Designing an antibody against a CAP domain-containing protein

How does an antibody grip a surface made largely of loops, where small polar side chains, aspartates and exposed backbone lie among histidine, proline and tyrosine rings? Polar groups that give up water need new partners, while rings need a close fit. This is the problem posed by a site on a CAP domain-containing protein from Streptomycetaceae. All structures and binding effects here are computed, not measured.

Target sequence: MAPKASAAPASGAVAEVLALVNQERAAVGCPALTLNAKLTAAAQSHSQDMAAHADMSHTGSDGSDPGQRITRAGYTWSTYGENVAYGYSSPAAVMEGWMNSPGHKRNILDCSFKEIGIGYAQPNHYWTQDFGAAR

Starting antibody Fv: VH: QVQLVQSGAEVRKPGASVKVSCKASGDTFNKFTISWVRQAPGQGLEWMGGIDPGDGETNYAQAFQGRVTITANESTSTAYMELSSLRSEDTAIYYCARRALGKPGFAYWGAGTLVTVSS VL: DIQMTQSPSTLSASIGDRVTITCRASEGIYIFLAWYQQKPGKAPKLLIYKASNLDSGAPSRFSGSGSGTDFTLTISSLQPDDFATYYCQQLNIYPKTFGGGTKLEIK

Backbone model:
Amino acid sequence: MAPKASAAPASGAVAEVLALVNQERAAVGCPALTLNAKLTAAAQSHSQDMAAHADMSHTGSDGSDPGQRITRAGYTWSTYGENVAYGYSSPAAVMEGWMNSPGHKRNILDCSFKEIGIGYAQPNHYWTQDFGAAR
Amino acid sequence: QVQLVQSGAEVRKPGASVKVSCKASGDTFNKFTISWVRQAPGQGLEWMGGIDPGDGETNYAQAFQGRVTITANESTSTAYMELSSLRSEDTAIYYCARRALGKPGFAYWGAGTLVTVSS
Amino acid sequence: DIQMTQSPSTLSASIGDRVTITCRASEGIYIFLAWYQQKPGKAPKLLIYKASNLDSGAPSRFSGSGSGTDFTLTISSLQPDDFATYYCQQLNIYPKTFGGGTKLEIK
Repeated sequence: MAPKASAAPASGAVAEVLALVNQERAAVGCPALTLNAKLTAAAQSHSQDMAAHADMSHTGSDGSDPGQRITRAGYTWSTYGENVAYGYSSPAAVMEGWMNSPGHKRNILDCSFKEIGIGYAQPNHYWTQDFGAAR
Repeated sequence: QVQLVQSGAEVRKPGASVKVSCKASGDTFNKFTISWVRQAPGQGLEWMGGIDPGDGETNYAQAFQGRVTITANESTSTAYMELSSLRSEDTAIYYCARRALGKPGFAYWGAGTLVTVSS
Repeated sequence: DIQMTQSPSTLSASIGDRVTITCRASEGIYIFLAWYQQKPGKAPKLLIYKASNLDSGAPSRFSGSGSGTDFTLTISSLQPDDFATYYCQQLNIYPKTFGGGTKLEIK
């Protein structure tokens, strides 16, 4: 009997990823991102979906893309981005992995984003960052 | 329905390179990882690597790291596998394959491309 | 890398037999195991995904079981069309390695 991973709060891992994201953004002059509950719900659900299917992908098991998932969570976006990863057992490790990938780094350092949602699920440490700017 | 159509048979000399194509049709190309699997004559299946065509991220098996390059062209719905520094033991059928929606496992396979490396 | 060990490597059986093929992973892969059938000159065909789910294109006489490290493919009543080579594959983590195969031959 294990609780559903959908209840991951702004706990140690999520808070640490946010802090590391904002550290990288500060170094390039971007405004800090704020954690958004709707983006976090979308990101958490996607991390759980990836873990349940062993499928690291921007495509959900239902065929959804990140924009569709974010919209379903109630976030009305003007722009969005998504980073996914698996297999990193700590926030520092996953952030290093993302910052060493040009496409993922581009999302983290996009100054046009204002808000972020962060998801994490087991098994295999599936991470999701959903970036957004409201309409 | 989903189809993966591969390029035709290739013959190369040792030390050359070969580039095999895999054209996808039937649904959205950029939503699914394309994997490459080879099978030498009389041997089993060997996973080589794959690409997520939506963001270009690749994963390669250790045995092929440094010799294989997998790319994708989203506008033509085509993935490519290039194998360099060919040896006679690279003679094999090369398949592309991918998952179906919501289903781990390769539900869709190309017919295979025979690559023959002979001196 | 996760090593996938299939046994037996070759199996002789008669039409109507119940056939069991095993696959063992070198470390836990939960249920992320697929089984494939391959006939000479053809691409592999997916039979089972997530260890026990029958693919829509596979006959109901095929079943899969197991989790963690030990997995089984069963054919309840062997038919002529079932003489082929069978492969398992783990899909838990990269690289997505295959087992060495089991050739099922007519006795």

The prefixes H: and L: mark the binder's heavy and light chains, and unprefixed residues belong to the target. Numbering is sequential along each chain. Each mutant is made from the best design so far, called the reference, and compared with it.

1. Is the mutant with H:D55F, L:Y30H, L:N92Q and L:Y94L predicted to bind better or worse than the starting design? H:Asp55 hydrogen-bonds to His58, L:Tyr30 rests on Pro123, L:Asn92 bonds to Asn124, and L:Tyr94 meets Tyr86 through packing and a backbone hydrogen bond. Predicted binding is far worse, so the start remains the reference. No reliable pose emerges, and the loss cannot be assigned to any one mutation.

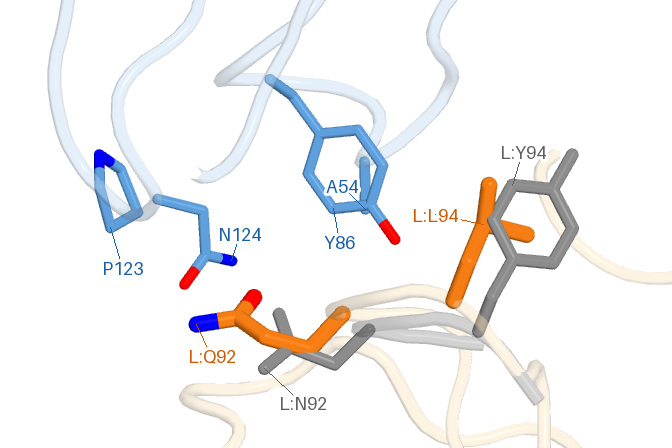
L:N92Q and L:Y94L near Tyr86, Pro123 and Asn124, with old side chains gray, new ones orange and target residues blue. Only one of the repeated predictions is pictured each time, with dashes for its possible hydrogen bonds; some don't hold up in repeat predictions, and the text doesn't count them.

2. Does computed binding go down after H:K31N and L:K96V? H:Lys31 lies against Thr59, bonds to it through its own backbone, and also bonds to the Gly63 backbone, while L:Lys96 only grazes Ala54. Yes, predicted binding falls sharply. The mutant cannot be placed with confidence, so its contacts offer no explanation.

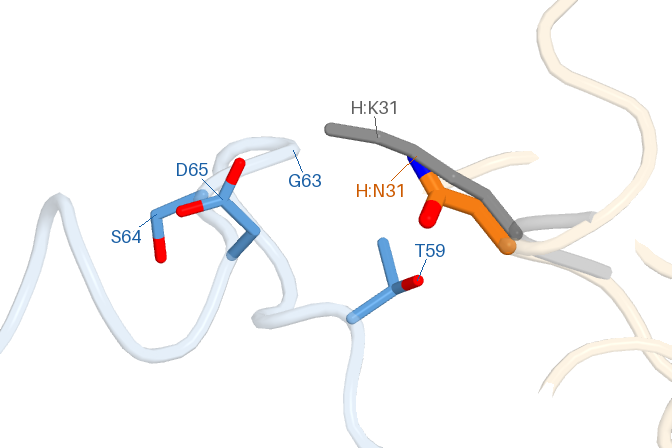
H:K31N, overlaid on the reference pose, near Thr59 and Gly63.

3. Does H:G54W, at a CDR-H2 position with no lasting target contact, make modelled binding tighter or looser? The prediction is tighter, and this mutant becomes the reference. H:Trp54 settles against His58 and Pro66. Its broad indole probably helps by covering ring surfaces that glycine cannot reach.

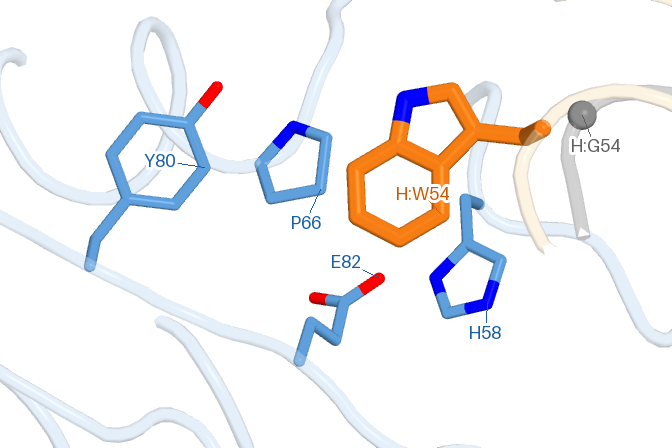
H:G54W beside His58, Pro66 and Tyr80.

4. Consider L:Y94N, which replaces a CDR-L3 residue that packs against Tyr86 and bonds to it through the backbone. Is it expected to raise, lower or preserve binding? It roughly preserves predicted binding, and the reference stays. H:Trp54 gains contact with Asp65, while L:Asn94 keeps the backbone bond without the packing. The tyrosine ring therefore seems dispensable.

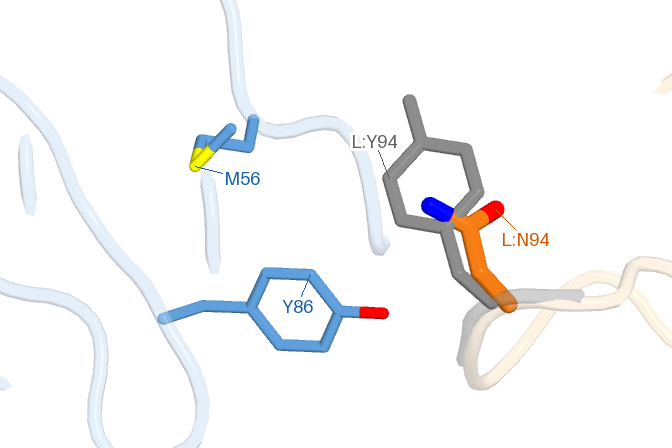
L:Y94N beside Met56 and Tyr86.

5. Is the target expected to be bound less tightly after L:Y94L, which removes the same ring from beside Tyr86? No, it is predicted to be bound more tightly, and the mutation is kept. L:Leu94 retains only the backbone bond. Elsewhere, H:Phe32 meets Thr59, H:Arg99 shifts its packing from Asp55 to Ser61, and H:Gly102 bonds to Ser61 backbone to backbone. H:Lys31 loses its Gly63 bond and H:Glu57 its packing on His104. Since asparagine brings no gain, removing the ring is not enough; leucine may help the whole interface seat differently.

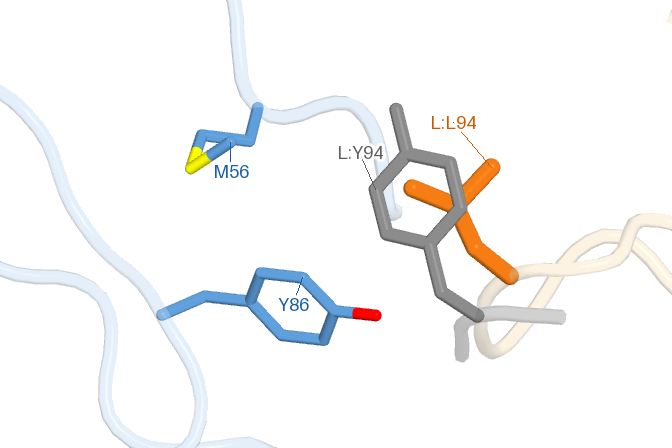
L:Y94L beside Met56 and Tyr86.

6. What do H:F29W, H:G102Y, L:K50W and L:N92F together do to computed affinity? H:Phe29 has no persistent target contact, while H:Gly102 bonds to the Ser61 backbone, L:Lys50 to the Ala52 backbone and L:Asn92 to Asn124. Predicted affinity increases, and all four carry forward. H:Tyr102 keeps its bond and adds packing on Asp62. L:Trp50 still bonds to Ala52 and covers Met1, Ala2, Pro3 and His53. L:Phe92 lies against Pro123 and Asn124, bonding to the latter through its backbone, and H:Trp29 stays out of steady contact. In addition, H:Glu57 bonds to His104, L:Ile31 reaches Pro3 and L:Phe32 reaches Pro123. Adding aromatic surface while keeping polar partners plausibly explains the gain, though no single mutation can be credited.

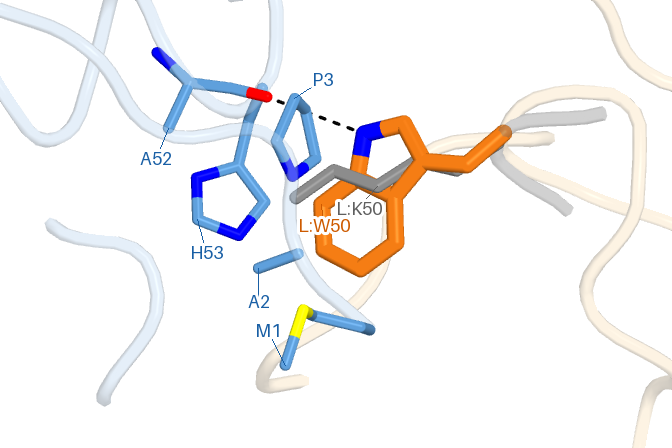
L:K50W among Met1, Ala2, Pro3, Ala52 and His53.

7. Is predicted binding better or worse with H:T33I and L:L91F? H:Thr33 only brushes Asp55, Met56 and Ser57, and L:Leu91 scarcely reaches Ala54. Modelled binding improves, making this the new reference. H:Ile33 now packs against Ser57 and L:Phe91 against Ala54, although L:Lys96 loses a bond to the Ala54 backbone. One or both larger side chains probably fill loosely packed space.

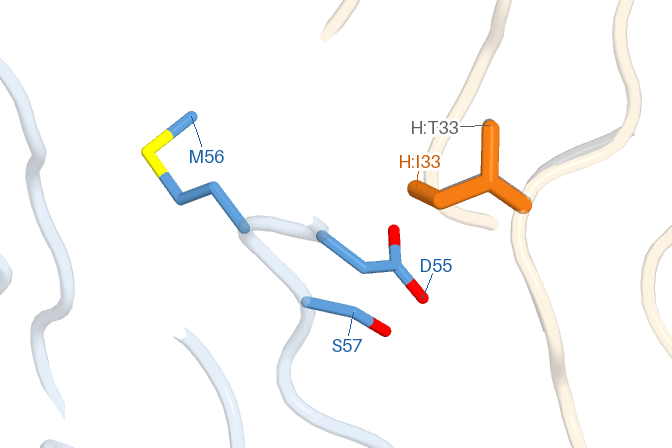
H:T33I near Asp55, Met56 and Ser57.

8. Does predicted binding fall with H:R99N, H:Y102N, L:N53Y and L:F91W? H:Arg99 forms a salt bridge with Asp55 and touches His53 and Ser61. H:Tyr102 makes backbone bonds to His53 and Ser61 and leans on Asp62. L:Asn53 touches and bonds to Met1, and L:Phe91 contacts Ala54. Yes, computed binding falls steeply, and the reference stands. There is no dependable pose to inspect, but asparagine cannot supply arginine's charge, which may be part of the cost.

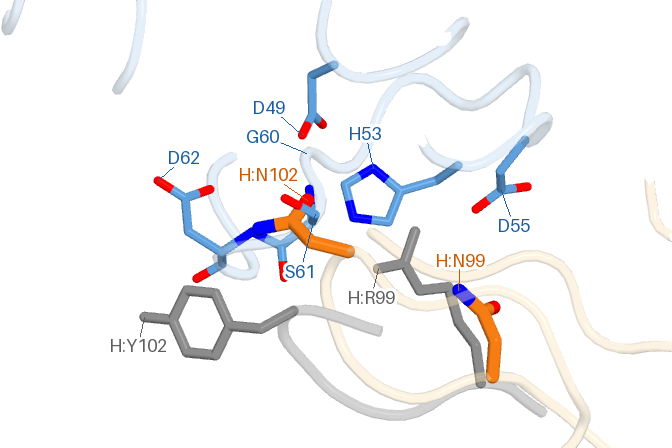
H:Y102N and H:R99N, overlaid on the reference pose, near His53, Asp55, Ser61 and Asp62.

9. Is the mutant with H:K31L and L:Y30V expected to hold the target more tightly or more loosely? H:Lys31 bonds to Thr59 through its backbone, and L:Tyr30 rests on Pro123. Much more loosely, the prediction says. Aromatic rings often pair well with proline, so valine may be a poor substitute, but without a trustworthy pose either mutation could be responsible.

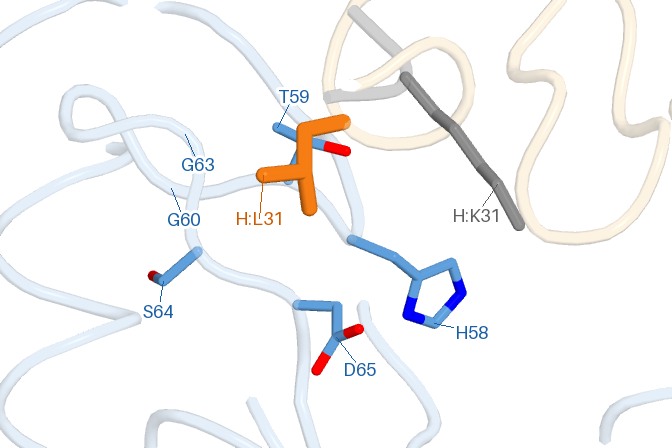
H:K31L, overlaid on the reference pose, near His58, Thr59 and Gly63.

10. Consider H:R99L, at the CDR-H3 residue that pairs with Asp55 and touches His53 and Ser61. Does it raise, lower or preserve modelled binding? It lowers predicted binding and is not kept. H:Leu99 merely lies against Asp55, while H:Phe32 trades Ser61 for Gly63 and L:Leu94 gains packing on Tyr86. The likely cost is a carboxylate left beside hydrocarbon in place of a positive charge.

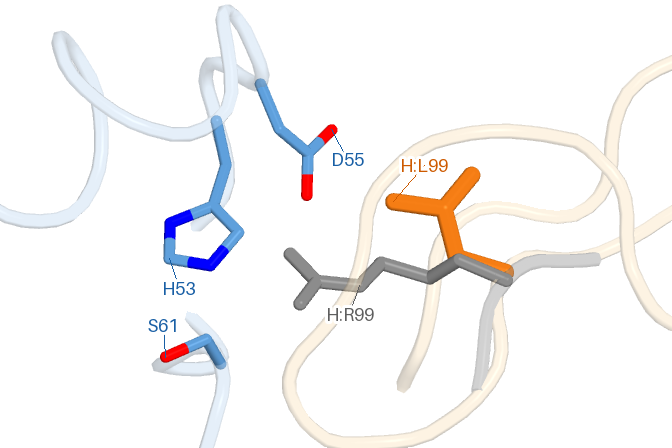
H:R99L near His53, Asp55 and Ser61.

11. Is the target predicted to be held less tightly after H:I33L, H:Y102A, L:Y30F and L:I93L? The original residues contact Ser57, Asp62, Pro123 and Tyr86 respectively, and H:Tyr102 also makes backbone bonds to His53 and Ser61. Yes, the modelled hold is far weaker. H:Leu33 and L:Phe30 keep their contacts, but H:Ala102 retains only the Ser61 bond, and L:Leu93 just skims Tyr86 and Asn124. These last two mutations are the likelier causes, though neither is tested alone.

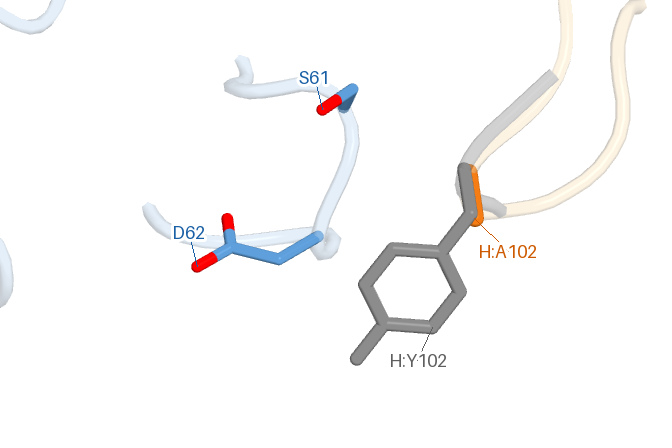
H:Y102A beside Ser61 and Asp62.

12. How does computed affinity respond to L:I31K and L:I93L, which replace isoleucines lying against Pro3 and Tyr86? Predicted affinity decreases greatly. L:Leu93 still contacts Tyr86 here, but L:Lys31 finds no stable partner on the target. L:Phe32 loses Pro123 and L:Phe91 loses Ala54, while L:Lys96 regains its Ala54 bond. A flexible, charged residue may suit Pro3 poorly, although leucine's different branching could also disturb the fit.

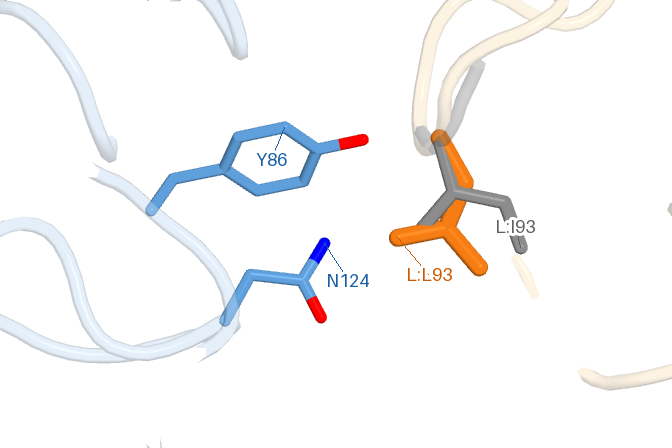
L:I93L beside Tyr86 and Asn124.

13. Is predicted binding better or worse for the mutant with H:K31N, H:F32Y, H:E57L and L:I31V? In the reference, H:Lys31 bonds to Thr59, H:Phe32 covers Thr59 and Ser61, H:Glu57 bonds to His104, and L:Ile31 touches Pro3. The mutant is predicted to bind far worse. H:Asn31 keeps the backbone bond and packs against Thr59, and L:Val31 still reaches Pro3. However, H:Tyr32 retains only Thr59, and H:Leu57 hardly meets His104. Losing the His104 bond and the Ser61 packing may account for the drop.

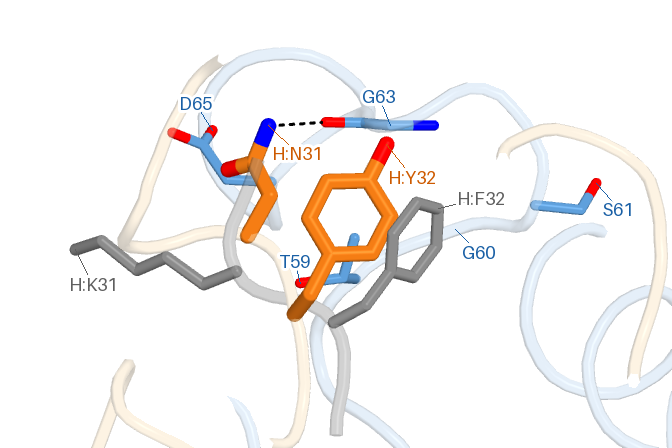
H:K31N and H:F32Y near Thr59, Ser61 and Gly63.

14. Does modelled binding go down with H:K31P, H:D52S, H:D55N and L:Y30L? H:Lys31 bonds to Thr59, H:Asp52 to the His58 backbone and H:Asp55 to His58, while L:Tyr30 contacts Pro123. Yes, predicted binding drops a long way, and the reference is unchanged. No convincing pose is found, so the cause stays open. Proline may distort CDR-H1, or removing the carboxylates may unsettle the bonds around His58.

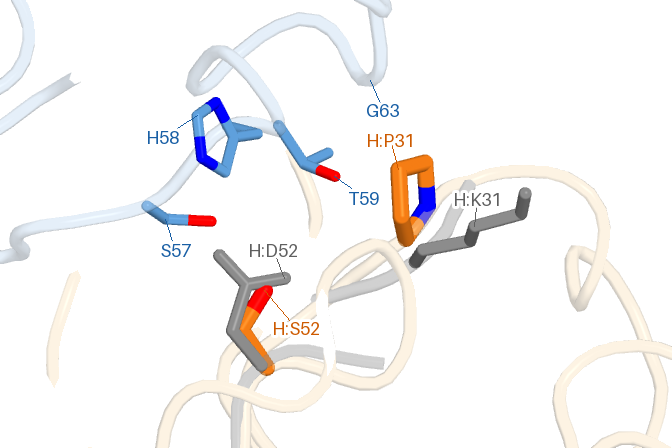
H:K31P and H:D52S, overlaid on the reference pose, near Ser57, His58 and Thr59.

The best design overall is mutant 7, which is predicted to bind far better than the start and has a confidently modelled interface. It carries H:F29W, H:T33I, H:G54W, H:G102Y, L:K50W, L:L91F, L:N92F and L:Y94L.

Final sequence: VH: QVQLVQSGAEVRKPGASVKVSCKASGDTWNKFIISWVRQAPGQGLEWMGGIDPWDGETNYAQAFQGRVTITANESTSTAYMELSSLRSEDTAIYYCARRALYKPGFAYWGAGTLVTVSS VL: DIQMTQSPSTLSASIGDRVTITCRASEGIYIFLAWYQQKPGKAPKLLIYWASNLDSGAPSRFSGSGSGTDFTLTISSLQPDDFATYYCQQFFILPKTFGGGTKLEIK

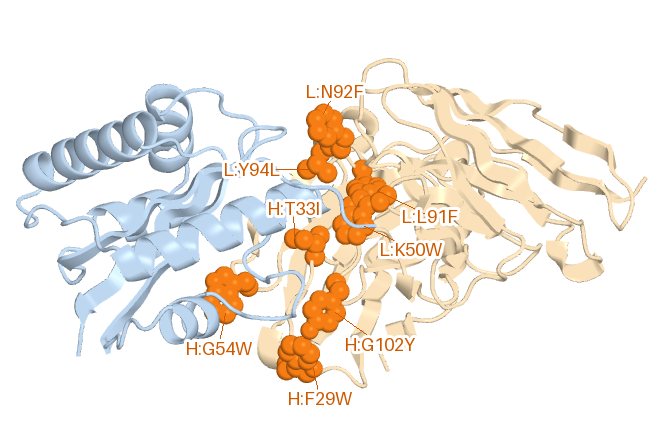
The final complex, with the target pale blue, the binder pale orange and side chains that differ from the start as orange spheres.

What does this target want from a binder? The predictions favor aromatic and hydrophobic packing around preserved polar contacts. Single mutations give the clearest evidence: tryptophan at H:54 against His58 and Pro66, arginine at H:99 to pair with Asp55, and leucine at L:94, whose backbone bonds to Tyr86. Combined mutations support aromatics at H:102 beside Asp62, L:50 against the target's N-terminus and His53, L:91 on Ala54 and L:92 on Asn124, along with isoleucine at H:33 on Ser57.

The predictions disfavor trading the Asp55 salt bridge for hydrophobic contact. More tentatively, because these positions change only in groups, they favor keeping H:Asp52, H:Asp55 and H:Glu57 as acidic partners for His58 and His104, and H:Lys31 and H:Phe32 along Thr59. With the same caution, they favor leaving L:Tyr30 on Pro123 and L:Ile93 on Tyr86, and avoiding a small side chain at H:102 or a positive charge at L:31 beside Pro3.